Engineer: A leucine on a target helix, with aspartates and an arginine nearby, marks this site on a response regulatory domain-containing protein from unclassified Candidatus Omnitrophota.

The target sequence is: MRKKILIIDDDPDVSDLLTARLETFGYEIVSAQNGADGCTKVREVNPELIFLDVTFPGESGVEILKKLKSEMPTGVQKIPVIMLTSSEHLEKDCAAAGAAGYITKPFDLYQLKEILSKHVPAH

The starting nanobody is: EVQLVESGGGLVQPGGSLRLSCVGSGRTDDILSTGWYRQAPGQEPEFLARIRFRGRTEYADSVKGRFTISRDLAKSTVYLQMDYLKPEDTAVYYCNARVLGEEEDAWGQGTQVTVSS

Predicted complex (target, then binder):
Amino acid sequence: MRKKILIIDDDPDVSDLLTARLETFGYEIVSAQNGADGCTKVREVNPELIFLDVTFPGESGVEILKKLKSEMPTGVQKIPVIMLTSSEHLEKDCAAAGAAGYITKPFDLYQLKEILSKHVPAH
Amino acid sequence: EVQLVESGGGLVQPGGSLRLSCVGSGRTDDILSTGWYRQAPGQEPEFLARIRFRGRTEYADSVKGRFTISRDLAKSTVYLQMDYLKPEDTAVYYCNARVLGEEEDAWGQGTQVTVSS
């Protein structure tokens, strides 16, 4: 049974690129374009890990993270969330809101593999 | 970083064809999309065509049906095939790439296309 990863990012090209890289590790990837779609998809899919972009038109990824960690069922709140950011200075804000980690763009396969090995253990 | 170099411009008669090439180097695996723009003297830059990460293409209405964007991923090259060229297509043509993690797009230096009898 393939483990599932959810990507929440409004940029379809970023989502497609990240999907292509994550699929090389054997995961099933589901994408959401905004916070509302993300919250719906997390309930439907029950992913092992969430990649969440910090920047969205008209909303904040940090606020989406807060909703995932406080307003969702407890099982959803336990899912690790890795923030995608263009800047290291947001690291503390992401951690304070409950992120399990962060990764700065651009990122390579080595960085993704390390994040996955830490947060999505094999059986 | 990504560098882009355009080629294939030149002088062509009305009704003729040219194929422009845009060769990328550097962090080309991080390119999200590549497009073509043109600018004639004294005018604003004009979007022409874009190819997305998974290969979907977009065209400006002014060139749809005459211009075709394509790519060869193995050569890190994006092409613009321009058919049925008109004098109003005369401009400097620029290649553009959106790059993962960069706030500014990458741009080439441009290649001149002149359509004249």

How do they meet?

Analyst: Numbering each chain sequentially, that leucine is target L17. Its helical stretch includes D13, V14, D16 and R21, and a nearby target loop carries K105, P106 and F107. All three nanobody CDR loops reach this surface. Every structure and effect here comes from a prediction, not a measurement.

Engineer: What does L32N/F53W do? In CDR1, L32 rests against target D13, V14 and L17, while F53 in CDR2 covers target D16, L17 and A20.

Analyst: The mutant is predicted to bind far more weakly, with no reliable placement. Either a polar amide on a greasy patch or the larger ring could be responsible.

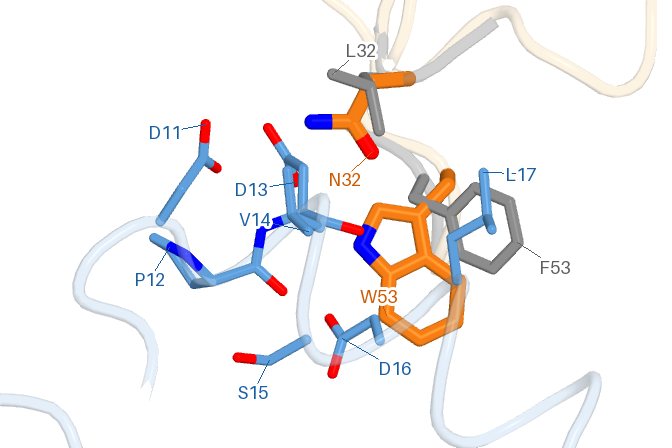
L32N/F53W is laid onto the earlier pose near target D13, V14 and L17, with old side chains gray, new ones orange and target residues blue. Throughout, dashed lines are the polar contacts of just the one model drawn; a bond that most other predictions lack is treated as absent in the text.

Engineer: And L32I alone, at that same contact with target V14 and L17?

Analyst: It is predicted to weaken binding greatly, leaving the pose uncertain. Isoleucine is just as hydrophobic but branches nearer the backbone, so shape probably matters here.

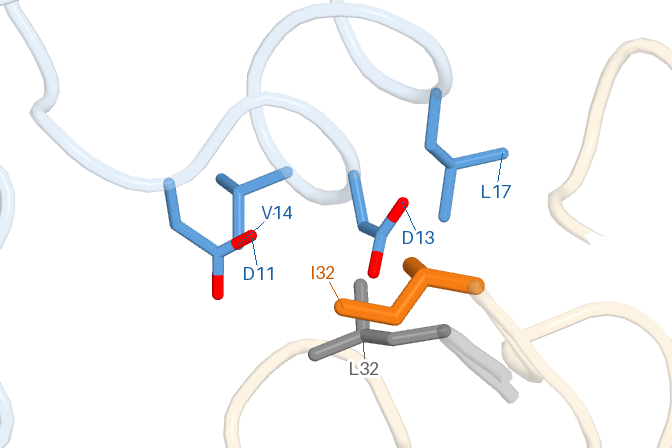
L32I is shown with target D11, D13, V14 and L17.

Engineer: L32F/G101D changes that leucine and a CDR3 glycine that grazes target K105 and P106. What happens?

Analyst: The modelled interaction gets much weaker, and no dependable pose emerges. The ring may crowd the leucine's space, or the loop may need glycine's flexibility.

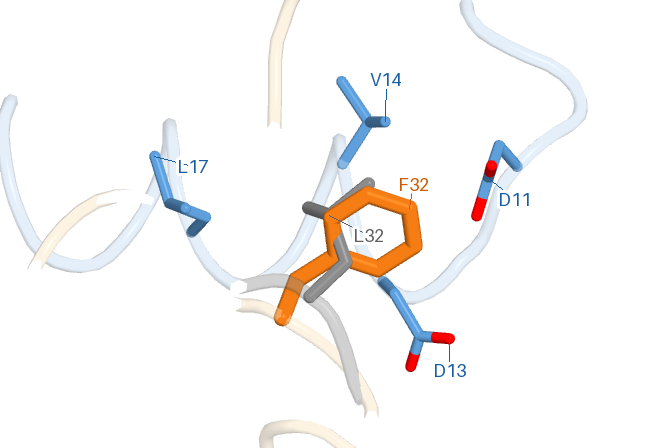
L32F is laid onto the earlier pose beside target D13, V14 and L17.

Engineer: What about L100Y? This CDR3 leucine lies against target V14, L17, K105, P106 and F107.

Analyst: It is predicted to bind more tightly and becomes the incumbent, the design to beat. Y100 gives up target P106, keeps the rest and reaches L18. The longer aromatic side chain seems to fill the space between helix and loop better.

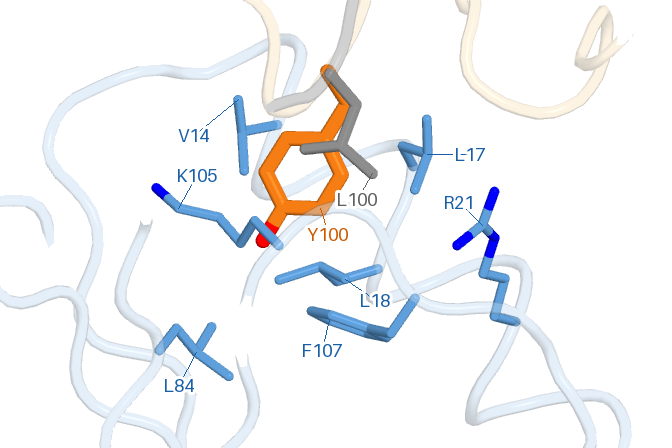
L100Y is shown among target V14, L17, L18, K105 and F107.

Engineer: How does R52H/F53Y fare? In CDR2, R52 forms a salt bridge with target D13, and F53 lies over target D16, L17 and A20.

Analyst: The pair is predicted to strengthen binding, so both carry forward. H52 packs against target D13 and hydrogen-bonds to it. Y53 leaves A20, retains D16 and L17, and adds packing and a backbone hydrogen bond with D13. A closer fit around that aspartate may outweigh the lost salt bridge, though neither change can be credited alone.

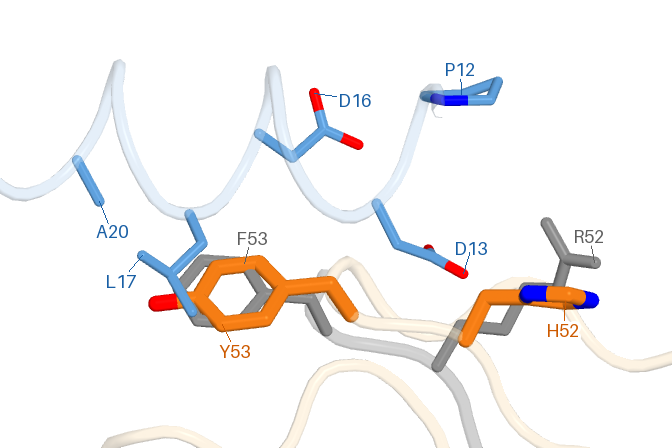
R52H/F53Y is shown beside target D13, D16, L17 and A20.

Engineer: Take R54T/Y100T. R54 in CDR2 packs and pairs its charge with target D16, and Y100 sits between the target's helix and loop.

Analyst: This mutant is predicted to bind far worse and has no settled position. Short threonines plausibly sacrifice both the charge pair and the ring's broad coverage.

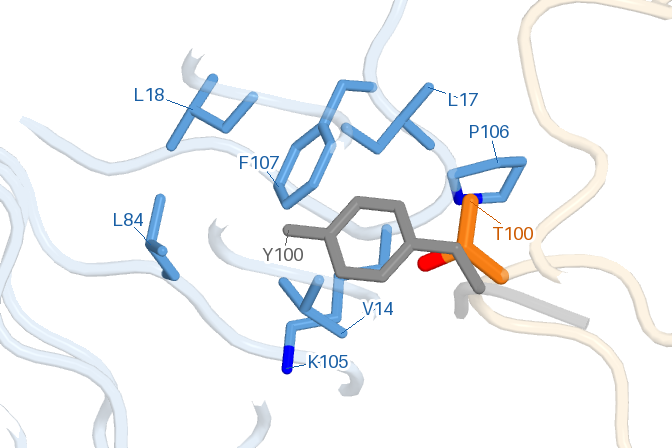
Y100T is shown with target V14, L17, L18 and F107.

Engineer: And Y53L/R54K? The tyrosine touches target D13, D16 and L17, and the arginine holds target D16.

Analyst: The modelled interaction gets much weaker. K54 preserves the salt bridge and L53 still meets target D16 and L17, but position 53 loses D13. That points toward the missing tyrosine, although lysine may also substitute imperfectly.

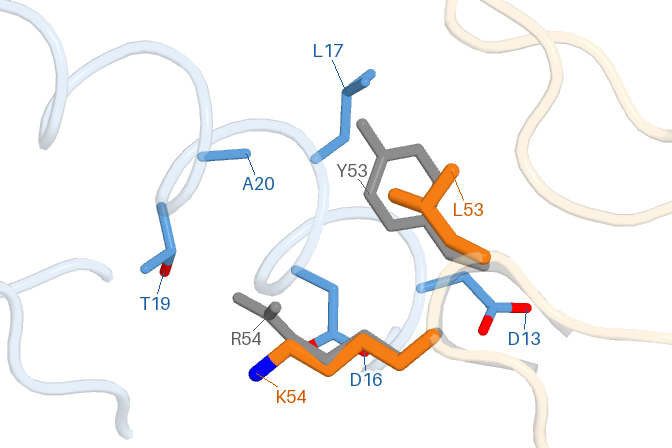
Y53L/R54K is shown near target D13, D16 and L17.

Engineer: What of L32K/R54L, replacing the leucine on target V14 and L17 and the arginine on target D16?

Analyst: It is predicted to weaken binding sharply, without a trustworthy pose. It puts charge at a hydrophobic contact and removes charge opposite an acid, and either could be costly.

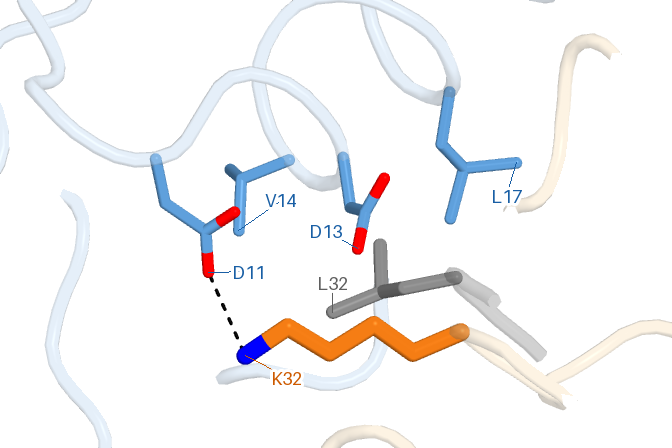
L32K is shown beside target D13, V14 and L17.

Engineer: The nanobody's D105, in CDR3, has no stable contact with the target. What does D105E do?

Analyst: It is predicted to bind about as well, and the incumbent stays. Glutamate keeps the charge and likewise finds no lasting partner.

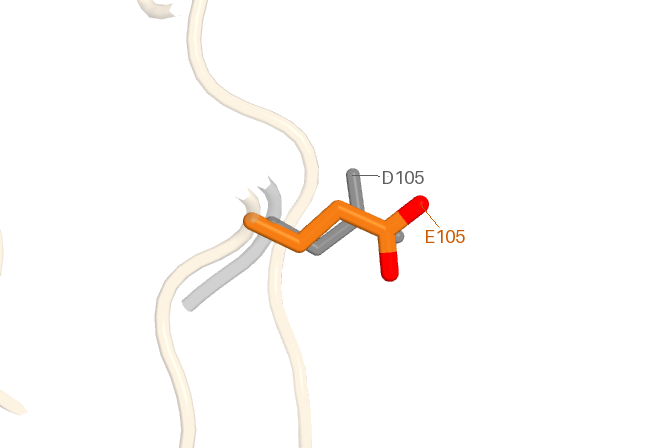
D105E is shown with no target residue close enough to draw.

Engineer: How about Y53F/R54D, at the tyrosine's contact with target D13 and the arginine's bridge to target D16?

Analyst: The mutant is predicted to bind far more weakly, and its placement is unclear. D54 would likely repel target D16, while F53 also lacks the hydroxyl.

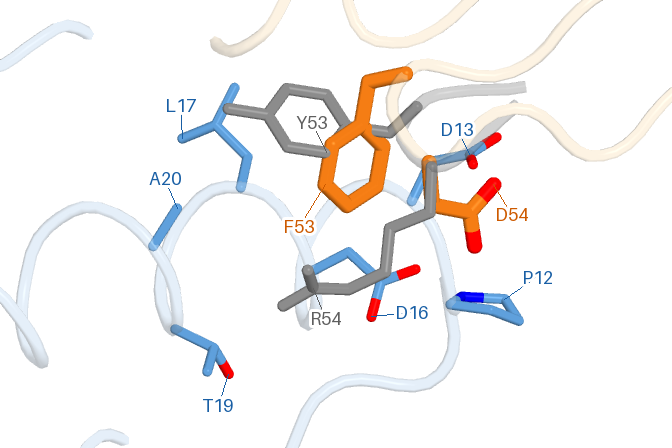
Y53F/R54D is laid onto the earlier pose near target D13, D16 and L17.

Engineer: R27M/L32N lies wholly in CDR1, where R27 leans on target P106 and L32 on target D13, V14 and L17. What follows?

Analyst: The modelled interaction gets far weaker, with no credible pose. That fits the other mutants lacking L32, but M27's share is unknown.

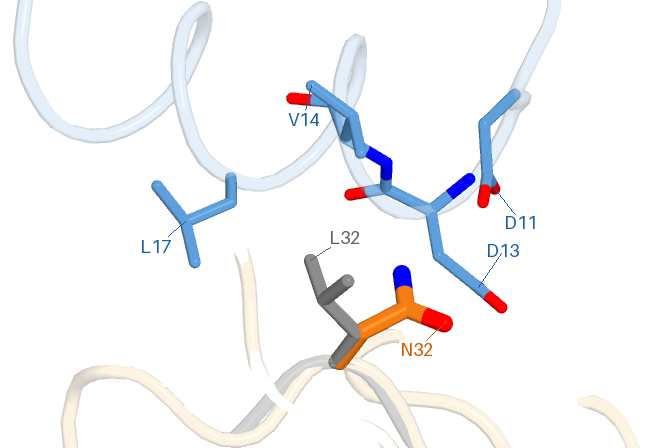
L32N is laid onto the earlier pose beside target D13, V14 and L17.

Engineer: And G101Y, where glycine only brushes target K105 and P106?

Analyst: It is predicted to bind worse. Yet Y101 packs against target P106 and F107 and hydrogen-bonds to R21 and the F107 backbone. Those contacts don't explain the decline; perhaps the loop pays for losing glycine's freedom.

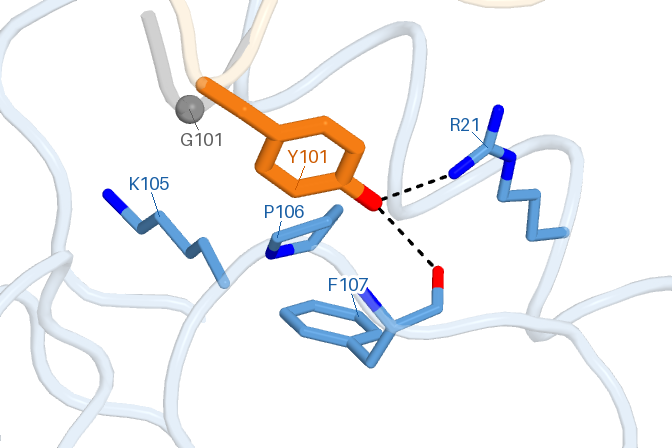
G101Y is shown with target R21, K105, P106 and F107.

Engineer: D30 in CDR1 makes a salt bridge with target R21. What does D30T do?

Analyst: The change is predicted to weaken binding. T30 only skims target L17 and R21. The nanobody's D29 picks up a salt bridge to R21, apparently without fully compensating.

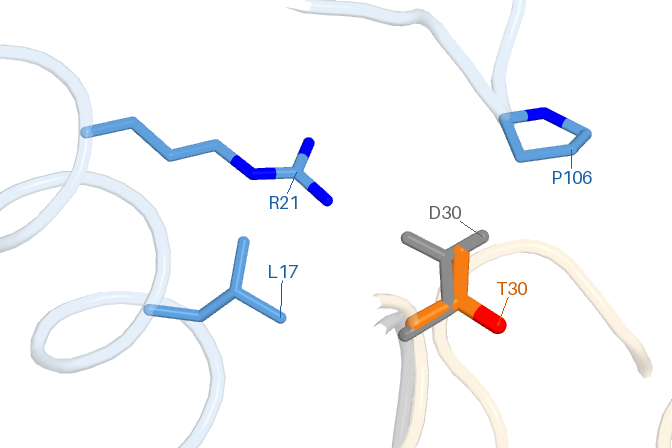
D30T is shown near target L17, R21 and P106.

Engineer: What about E102D/D105E? Neither of these CDR3 acids holds a steady target contact.

Analyst: This mutant is predicted to bind better and becomes the incumbent. Neither new residue engages the target consistently, so contacts offer no explanation. D105E alone makes little difference, which suggests E102D or the combination, possibly through loop shape.

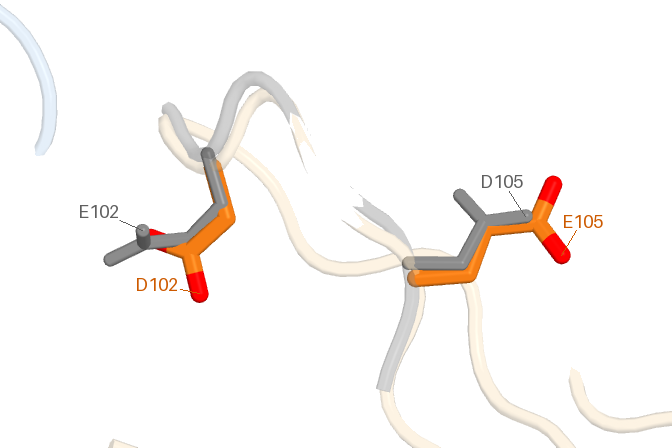
E102D/D105E is shown with no target residue near enough to draw.

Engineer: And R27V/G101Y? R27 rests on target P106, which G101 lightly touches.

Analyst: The pair is predicted to weaken binding greatly. Y101 meets target P106, but V27 loses its hold and Y100 slips off target L18. The added bulk may displace CDR3, with the shorter valine possibly adding to the cost.

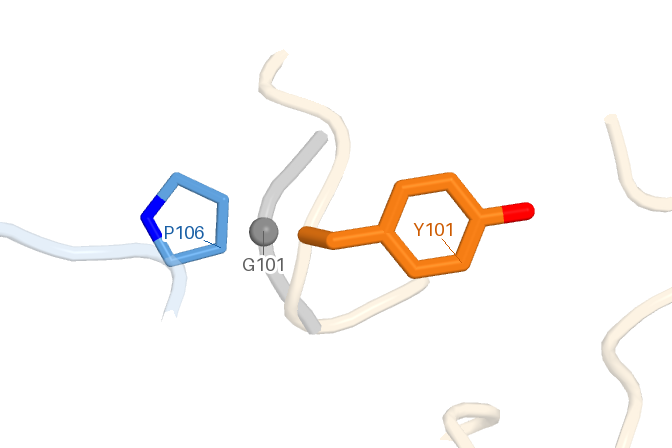
G101Y is shown beside target P106, with the old binder laid onto the new pose.

Engineer: D30E/R98G alters the partner of target R21 and the CDR3 arginine that bridges target D11 and D13. How does it do?

Analyst: It is predicted to bind much worse, and the pose becomes unreliable. Glycine cannot reach either aspartate, a likely cause, though the longer E30 could contribute.

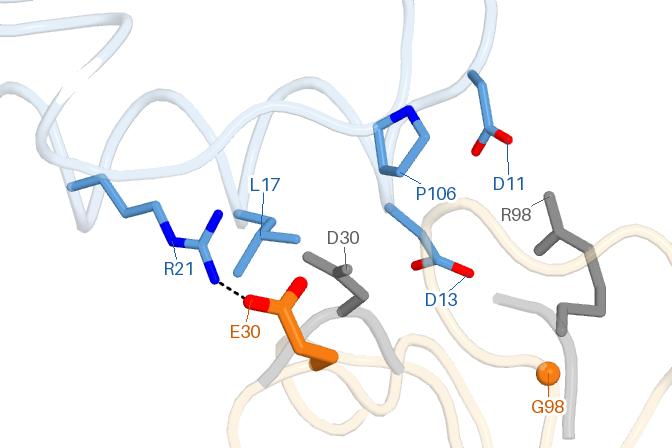
D30E/R98G is shown with target D11, D13 and R21.

Engineer: What happens with Y53I/R54F, again at the CDR2 contacts with target D13, D16 and L17?

Analyst: The modelled interaction gets much weaker. I53 touches target D16 and L17, and F54 touches D16 and A20. The hydrogen bond to D13 and the salt bridge to D16 both vanish, and greasy packing seems a poor replacement.

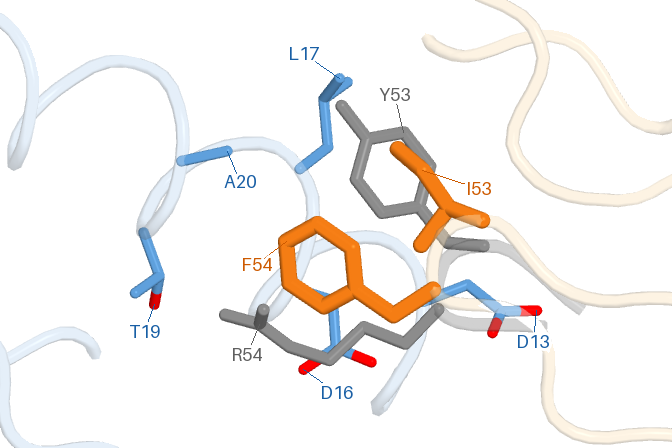
Y53I/R54F is shown beside target D13, D16, L17 and A20.

Engineer: And R54Y alone, replacing the arginine paired with target D16?

Analyst: It is predicted to bind more weakly. Y54 packs against target D16 and hydrogen-bonds to its backbone, but offers no positive charge, which suggests the salt bridge matters.

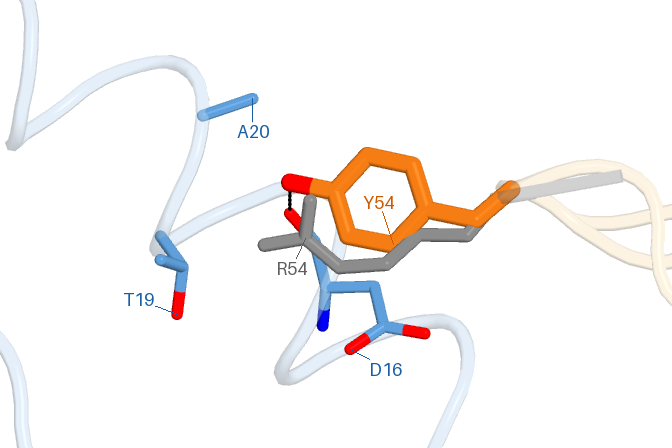
R54Y is shown near target D16, T19 and A20.

Engineer: Which design comes out best overall?

Analyst: The one carrying R52H/F53Y/L100Y/E102D/D105E. It is predicted to bind far more tightly than the start, with a confidently modelled interface.

Its sequence is: EVQLVESGGGLVQPGGSLRLSCVGSGRTDDILSTGWYRQAPGQEPEFLARIHYRGRTEYADSVKGRFTISRDLAKSTVYLQMDYLKPEDTAVYYCNARVYGDEEEAWGQGTQVTVSS

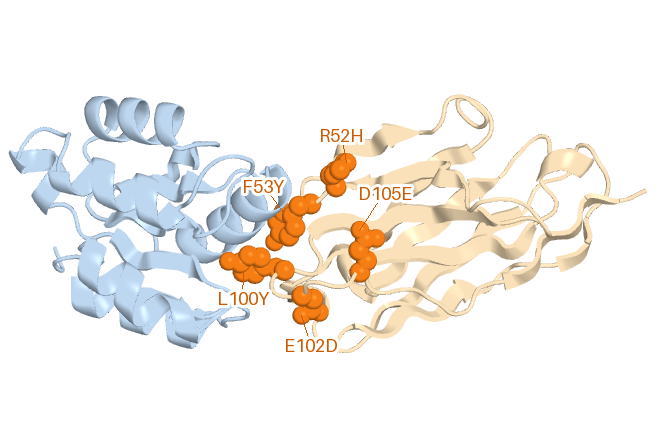
The final complex shows the target in pale blue, the nanobody in pale orange and the side chains changed from the start as orange spheres.

Engineer: So what does this target want from a binder?

Analyst: The predictions favor a closely fitted hydrophobic center: leucine at nanobody position 32 against target V14 and L17, and tyrosine at 100 reaching target L18 and F107. Around it, they favor H52 and Y53 together on target D13, R54 opposite target D16, and D30 opposite target R21. R98 on target D11 and D13, and R27 on target P106, look worth keeping, though neither is changed alone. D102 with E105 is favored for reasons the contacts don't reveal.

The predictions argue against even conservative swaps at 32, aliphatic side chains at 53, bulk at 101, and giving up the charges that face the target's acids and arginine.